The nanobody in this exercise covers a helix and the loop that follows it on a winged helix DNA-binding domain-containing protein from the Terrabacteria group. It also reaches a neighbouring strand and a loop near the target's N-terminus. The surface mixes charged side chains with small, uncharged ones.

Target sequence: MNARDLTDVDRTIHAPARLMIMTILKGADVDFVYLLRETGLSKGNLATHLAKLEASGYVGVHKEGRGTLSKTTYRMTGAGQAAFARYREQLQRIVDSTAPRGRLEPG

Starting nanobody: QVQLQESGGGLVEAGGSLRLSCLGSGLISSFEIMGWFRQAPGKEREFVASIYWSDGRTNYADSVKGRFTISRDNAKNTVYLQMSSLKPEDTAVYYCAGLREDDTRVWGQGTQVTVSS

All structures and binding effects here are computed, and none has been tested by experiment. Residues are numbered sequentially along each chain, not by an antibody scheme. Each step mutates the current lead, the best nanobody so far, and is judged against it.

## Step 1: R57N

Arg57, in the binder's CDR2, forms a salt bridge with target Asp10. Is R57N predicted to favour or disfavour binding?

Result: It strongly disfavours predicted binding, and the variant cannot be placed reliably on the target. Asparagine is shorter and neutral, so losing the charge pair is a likely cause.

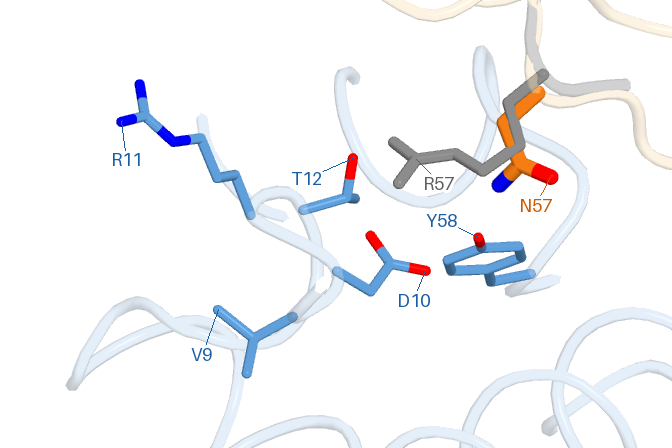
R57N laid onto the earlier design's pose near target Asp10, Thr12 and Tyr58, with the old side chain grey, the new one orange and target residues blue. The close-ups each come from a single predicted structure, whose polar contacts are dashed; only those that persist from model to model count as bonds in the text.

## Step 2: E32K

Glu32, in CDR1, pairs its charge with target Lys52. Should we expect E32K to weaken or strengthen the grip?

Result: The expected grip is much weaker, and no dependable pose emerges. Reversing the charge probably turns attraction into repulsion.

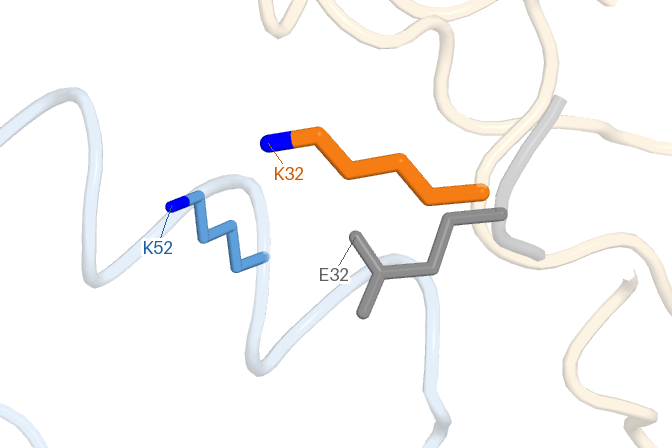
E32K beside target Lys52.

## Step 3: M34I

Met34, also in CDR1, has no steady contact with the target. Does M34I make a better or a worse predicted binder?

Result: A worse predicted binder, with an uncertain placement. The contacts do not explain this, though a branched side chain might disturb the nanobody's own packing.

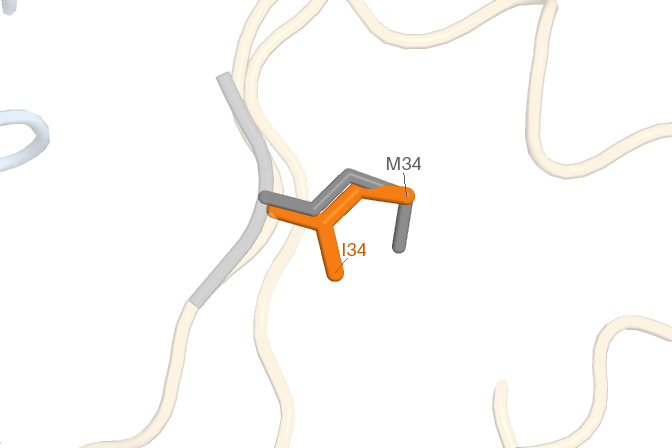
M34I, with no target residue close enough to draw.

## Step 4: I33W and N59I

Ile33 in CDR1 rests against target Ser56. Asn59 in CDR2 hydrogen-bonds to that serine's backbone and touches target Tyr58. Do I33W and N59I together favour binding in the model?

Result: They strongly disfavour modelled binding, leaving the pose unresolved. Tryptophan may crowd the helix, and isoleucine's side chain cannot hydrogen-bond, but the two effects cannot be separated.

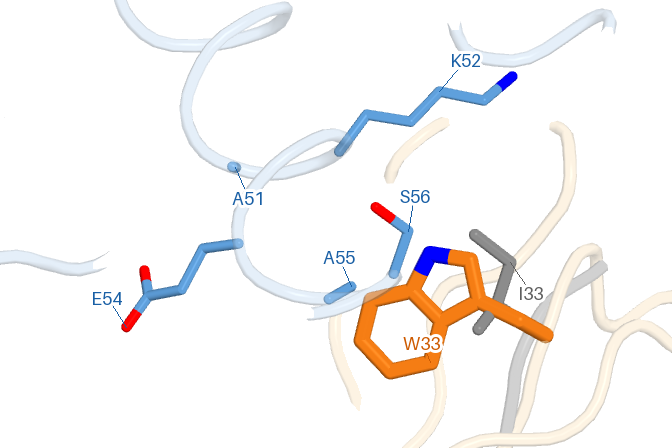
I33W laid onto the earlier design's pose near target Lys52, Ala55 and Ser56.

## Step 5: E32D and L99V

Binder Glu32 bridges to target Lys52, while Leu99 in CDR3 lies against target Lys52 and Ala55. What do E32D and L99V do to the predicted grip?

Result: They weaken the predicted grip, and the complex becomes uncertain. Each mutation removes a carbon, so either side chain could be falling short of its partner.

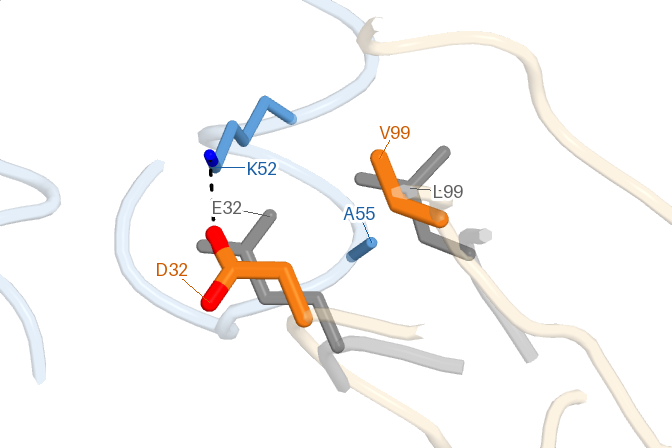
E32D and L99V near target Lys52 and Ala55.

## Step 6: Y52L

The binder's Tyr52, in CDR2, hydrogen-bonds to target Thr12. Is a better or a worse binder expected from Y52L?

Result: A far worse binder is expected, with no convincing pose. Leucine offers neither a hydroxyl nor a flat ring, and may simply fit this spot poorly.

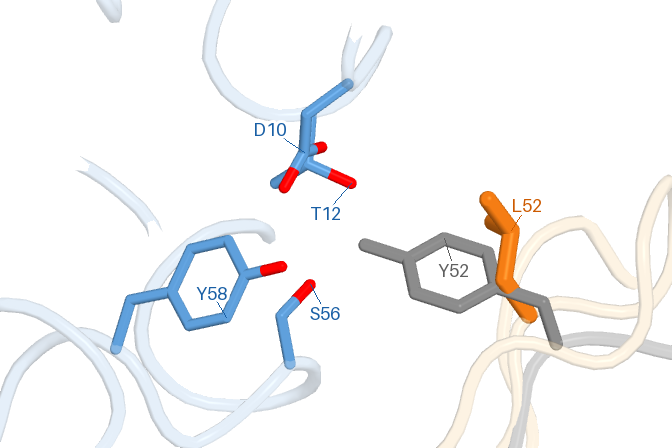
Y52L near target Asp10, Thr12, Ser56 and Tyr58.

## Step 7: R57I

Binder Arg57 still pairs with target Asp10. Does R57I favour or disfavour computed binding?

Result: It disfavours computed binding, though less severely than asparagine, and the placement is again unreliable. A hydrocarbon side chain presumably makes a poor partner for an acidic loop.

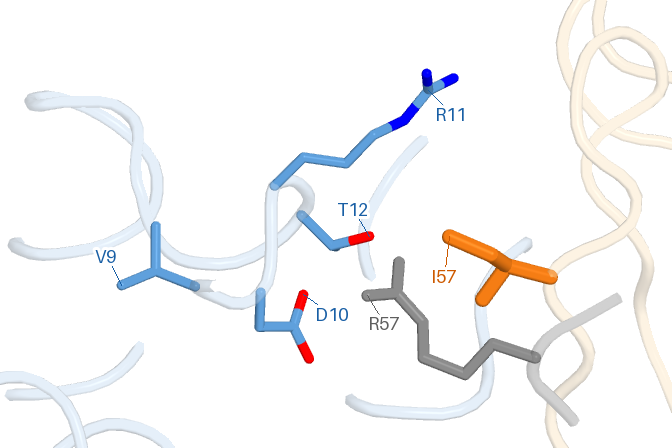
R57I beside target Val9, Asp10, Arg11 and Thr12.

## Step 8: N59W

Binder Asn59 touches target Tyr58 and hydrogen-bonds to the backbone of target Ser56. Does N59W tighten or loosen the modelled grip?

Result: It loosens the modelled grip greatly, and no trustworthy arrangement is found. A bulky indole probably cannot reproduce the small amide's close approach to the backbone.

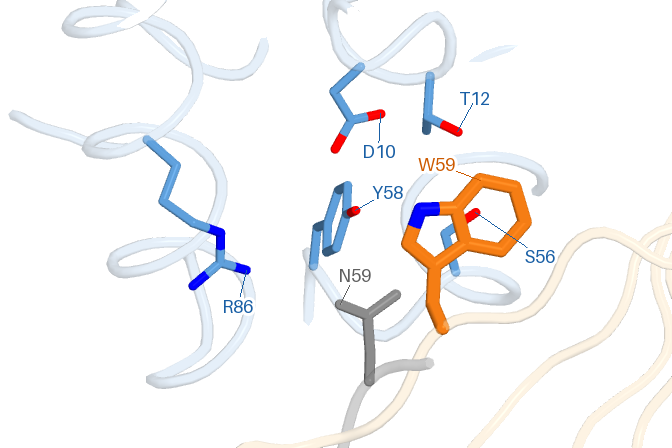
N59W near target Ser56, Tyr58 and Arg86.

## Step 9: S50H and R57Y

Ser50 in CDR2 sits against target Ser56 and hydrogen-bonds to its backbone, and binder Arg57 bridges to target Asp10. Do S50H and R57Y yield a better or a worse predicted binder?

Result: A far worse predicted binder, whose position is unclear. Histidine may be too large and tyrosine lacks the positive charge, but neither can be blamed alone. The starting design remains the current lead.

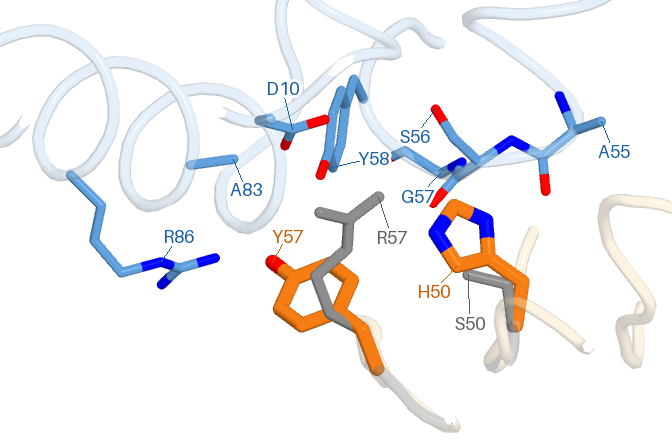
S50H and R57Y laid onto the earlier design's pose near target Asp10, Ser56 and Tyr58.

## Step 10: Y52T

Binder Tyr52 makes its hydrogen bond to target Thr12. Is Y52T expected to favour or disfavour binding?

Result: It favours predicted binding and enters the current lead. Binder Thr52 only grazes target Thr12, and contacts shift elsewhere. Binder Arg57 moves its salt bridge from target Asp10 to Asp8, and binder Arg105 trades its bridge with target Glu54 for a hydrogen bond to the backbone of target Ala51. Binder Asp62 meets target Gly78, while binder Glu44 leaves target His62. The gain may come from this resettling rather than from threonine's own contact.

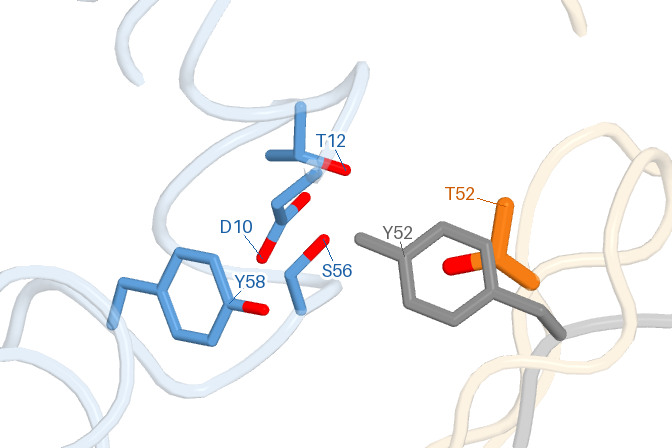
Y52T near target Asp10, Thr12, Ser56 and Tyr58.

## Step 11: E32M

In the current lead, Glu32 both leans on target Lys52 and pairs with its charge. Does E32M weaken or strengthen the computed grip?

Result: It weakens the computed grip sharply, leaving the pose in doubt. Methionine has similar reach but no charge, which suggests that the acid is what matters.

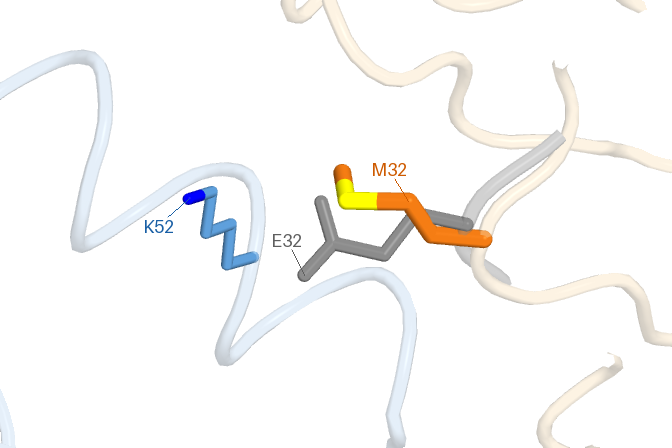
E32M beside target Lys52.

## Step 12: D103N

Asp103, in CDR3, touches and hydrogen-bonds to target Thr48. Does D103N make a better or a worse binder in the model?

Result: A better predicted binder, so Asn103 joins Thr52 in the current lead. It stays against target Thr48 without the hydrogen bond, and binder Asp62 parts from target Gly78. These contacts do not explain the gain, though a neutral amide may be easier to bury than a carboxylate.

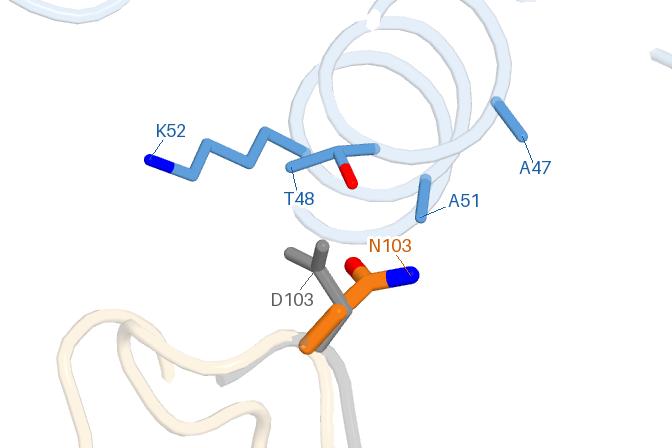
D103N near target Ala47, Thr48, Ala51 and Lys52.

## Step 13: I33V

Binder Ile33 now lies across target Lys52, Ala55 and Ser56. Is I33V predicted to favour or disfavour binding?

Result: It does neither, with predicted binding about the same, and the current lead keeps Ile33. Valine retains only the contact with target Ala55, which may be enough in this arrangement.

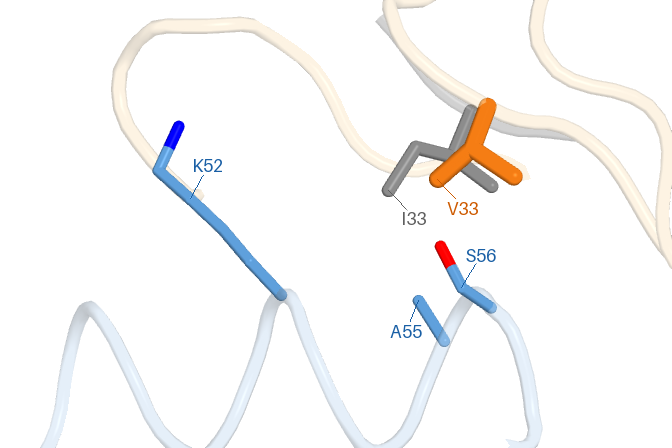
I33V near target Lys52, Ala55 and Ser56.

## Step 14: L99V

Binder Leu99 covers target Lys52 and Ala55. Should L99V weaken or strengthen the predicted grip?

Result: It weakens the predicted grip and is set aside. Valine still meets target Lys52 but no longer reaches Ala55, probably leaving part of the helix less well covered.

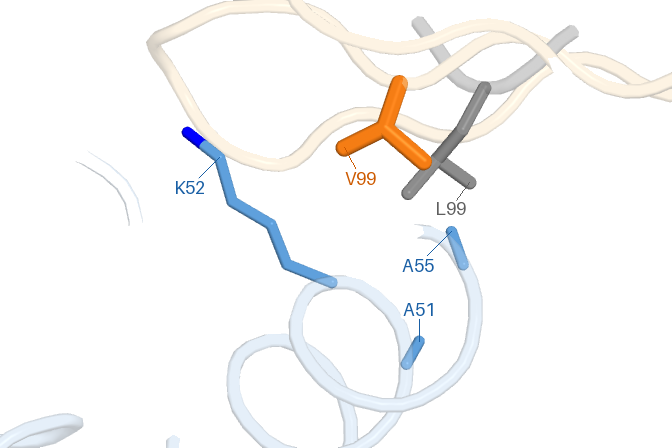
L99V near target Ala51, Lys52 and Ala55.

## Step 15: R57F and N103V

Binder Arg57 bridges to target Asp8, hydrogen-bonds to the Val9 backbone and touches Asp10. Binder Asn103 rests on target Thr48. Are R57F and N103V expected to make a better or a worse binder?

Result: A worse binder is expected. Phe57 keeps only the contact with target Asp10, while Val103 touches target Thr48 and Ala51, and binder Leu99 also reaches Ala51. The added packing may not repay arginine's lost polar bonds, but Val103 has no separate test.

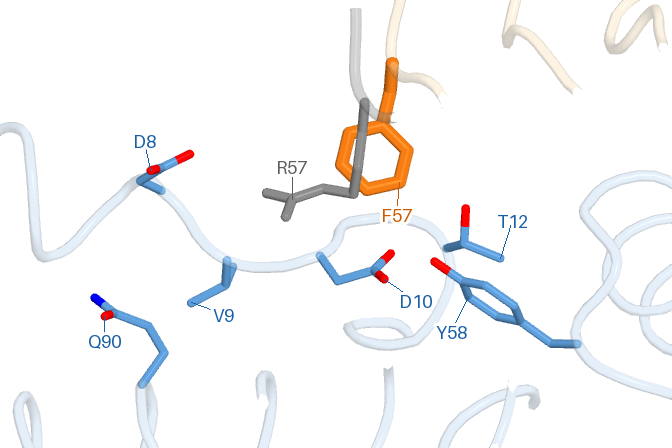
R57F near target Asp8, Val9, Asp10 and Tyr58.

## Step 16: T52F and L99V

Binder Thr52 scarcely reaches target Thr12, and binder Leu99 lies on target Lys52 and Ala55. Do T52F and L99V together favour or disfavour modelled binding?

Result: They favour modelled binding, and both enter the current lead. Phe52 settles against target Ser56 and Tyr58, while Val99 touches target Lys52. In the framework, Phe37 gains contact with target Glu54 and Ala55, and Glu44 with target Lys63. Binder Ile33 loses target Ala55, and binder Arg57 loses its bridge to target Asp8 and its packing on Asp10.

Since L99V alone sets back the same lead in step 14, the credit appears to belong to Phe52. Its flat ring plausibly fits this patch in a way leucine cannot.

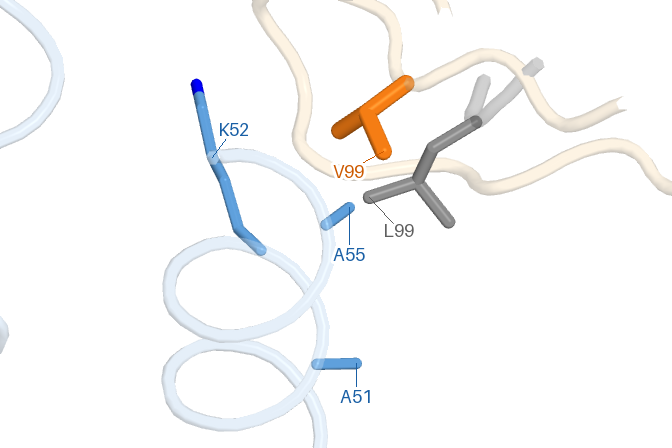
L99V beside target Ala51, Lys52 and Ala55.

## Step 17: E32D

Binder Glu32 keeps its salt bridge with target Lys52. Does E32D weaken or strengthen the expected grip?

Result: Neither; the expected grip is essentially unchanged, and Glu32 stays. Aspartate preserves the bridge, and the backbone of binder Arg100 gains a hydrogen bond to the same lysine. Charge seems to matter more than length here.

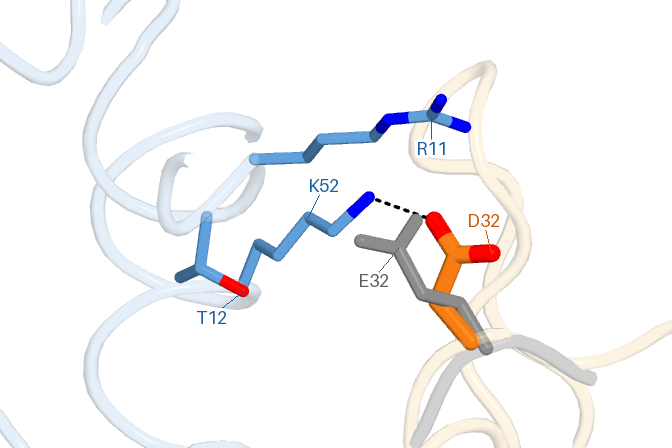
E32D near target Arg11, Thr12 and Lys52.

## Step 18: I33V

With Phe52 and Val99 in the current lead, Ile33 touches target Lys52 and Ser56. Does I33V now give a better or a worse predicted binder?

Result: A worse predicted binder. Valine only brushes target Ala55 and Ser56, although binder Glu32 gains a hydrogen bond to target Thr12. Unlike in step 13, position 99 is already shortened, and a second trim may leave too little against the helix.

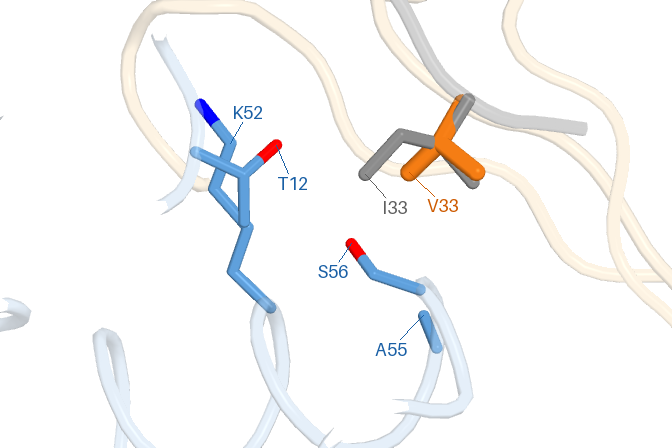
I33V near target Thr12, Lys52, Ala55 and Ser56.

## Step 19: E101W

Glu101, in CDR3, makes only glancing contact with target Lys52. Does E101W favour or disfavour predicted binding?

Result: It strongly disfavours predicted binding. Tryptophan merely skims target Arg11, so its bulk buys little packing. Removing an acid near two basic target residues may be costly, though such faint contacts leave the size of the drop unexplained.

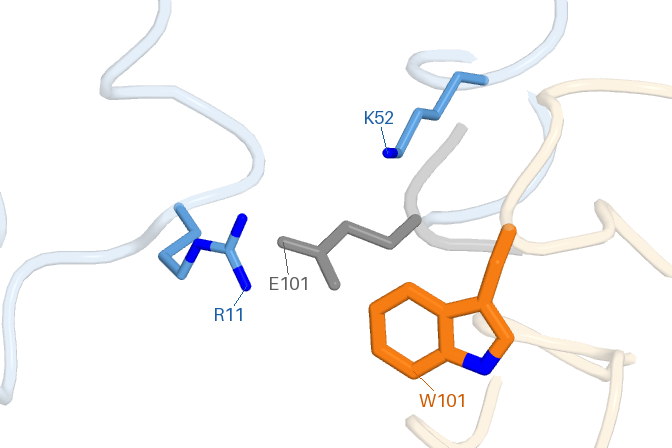
E101W near target Arg11 and Lys52.

## The resulting design

The best design overall comes from step 16 and differs from the start by Y52F, L99V and D103N. Its predicted binding is far better than the starting nanobody's, and its modelled interface is moderately confident.

Final nanobody: QVQLQESGGGLVEAGGSLRLSCLGSGLISSFEIMGWFRQAPGKEREFVASIFWSDGRTNYADSVKGRFTISRDNAKNTVYLQMSSLKPEDTAVYYCAGVREDNTRVWGQGTQVTVSS

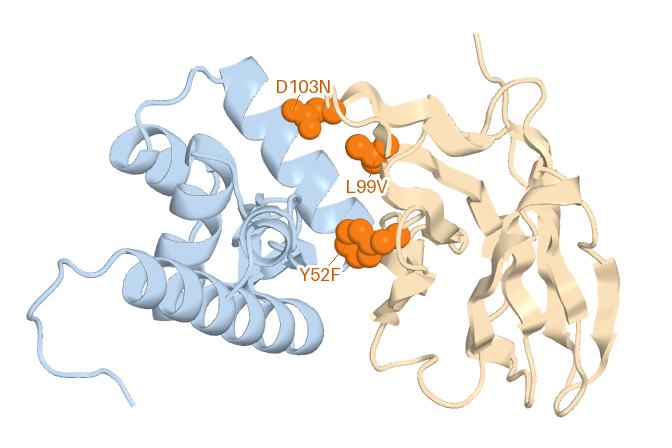
The final complex, with the target pale blue, the binder pale orange and the side chains that differ from the start as orange spheres.

## What this target wants

The predictions favour two charged anchors. One is an acid at binder position 32, facing target Lys52. The other is arginine at 57, which in the final model bridges to target Asp10 and hydrogen-bonds to target Tyr58, despite the like charge of target Arg86 nearby. Binder Glu44 and Arg105 add bridges to target Lys63 and Glu54, though neither is tested by mutation.

Between the anchors, the models favour snug packing. Phe52 covers target Ser56 and Tyr58, Ile33 and Val99 meet target Lys52, and framework Phe37 and Phe47 lie along target Glu54 to Gly57. Val99 accompanies a gain without being shown to help. Small polar side chains appear to suit positions 50 and 59, where serine and asparagine hydrogen-bond to the backbone of target Ser56. At 103, asparagine is preferred to aspartate, and in the final model it hydrogen-bonds to target Arg18 and Lys52.

The predictions argue against removing either anchor's charge, placing leucine at 52 or tryptophan at 59 or 101, and shortening both 33 and 99. They also favour keeping Met34, even though it has no steady contact with the target.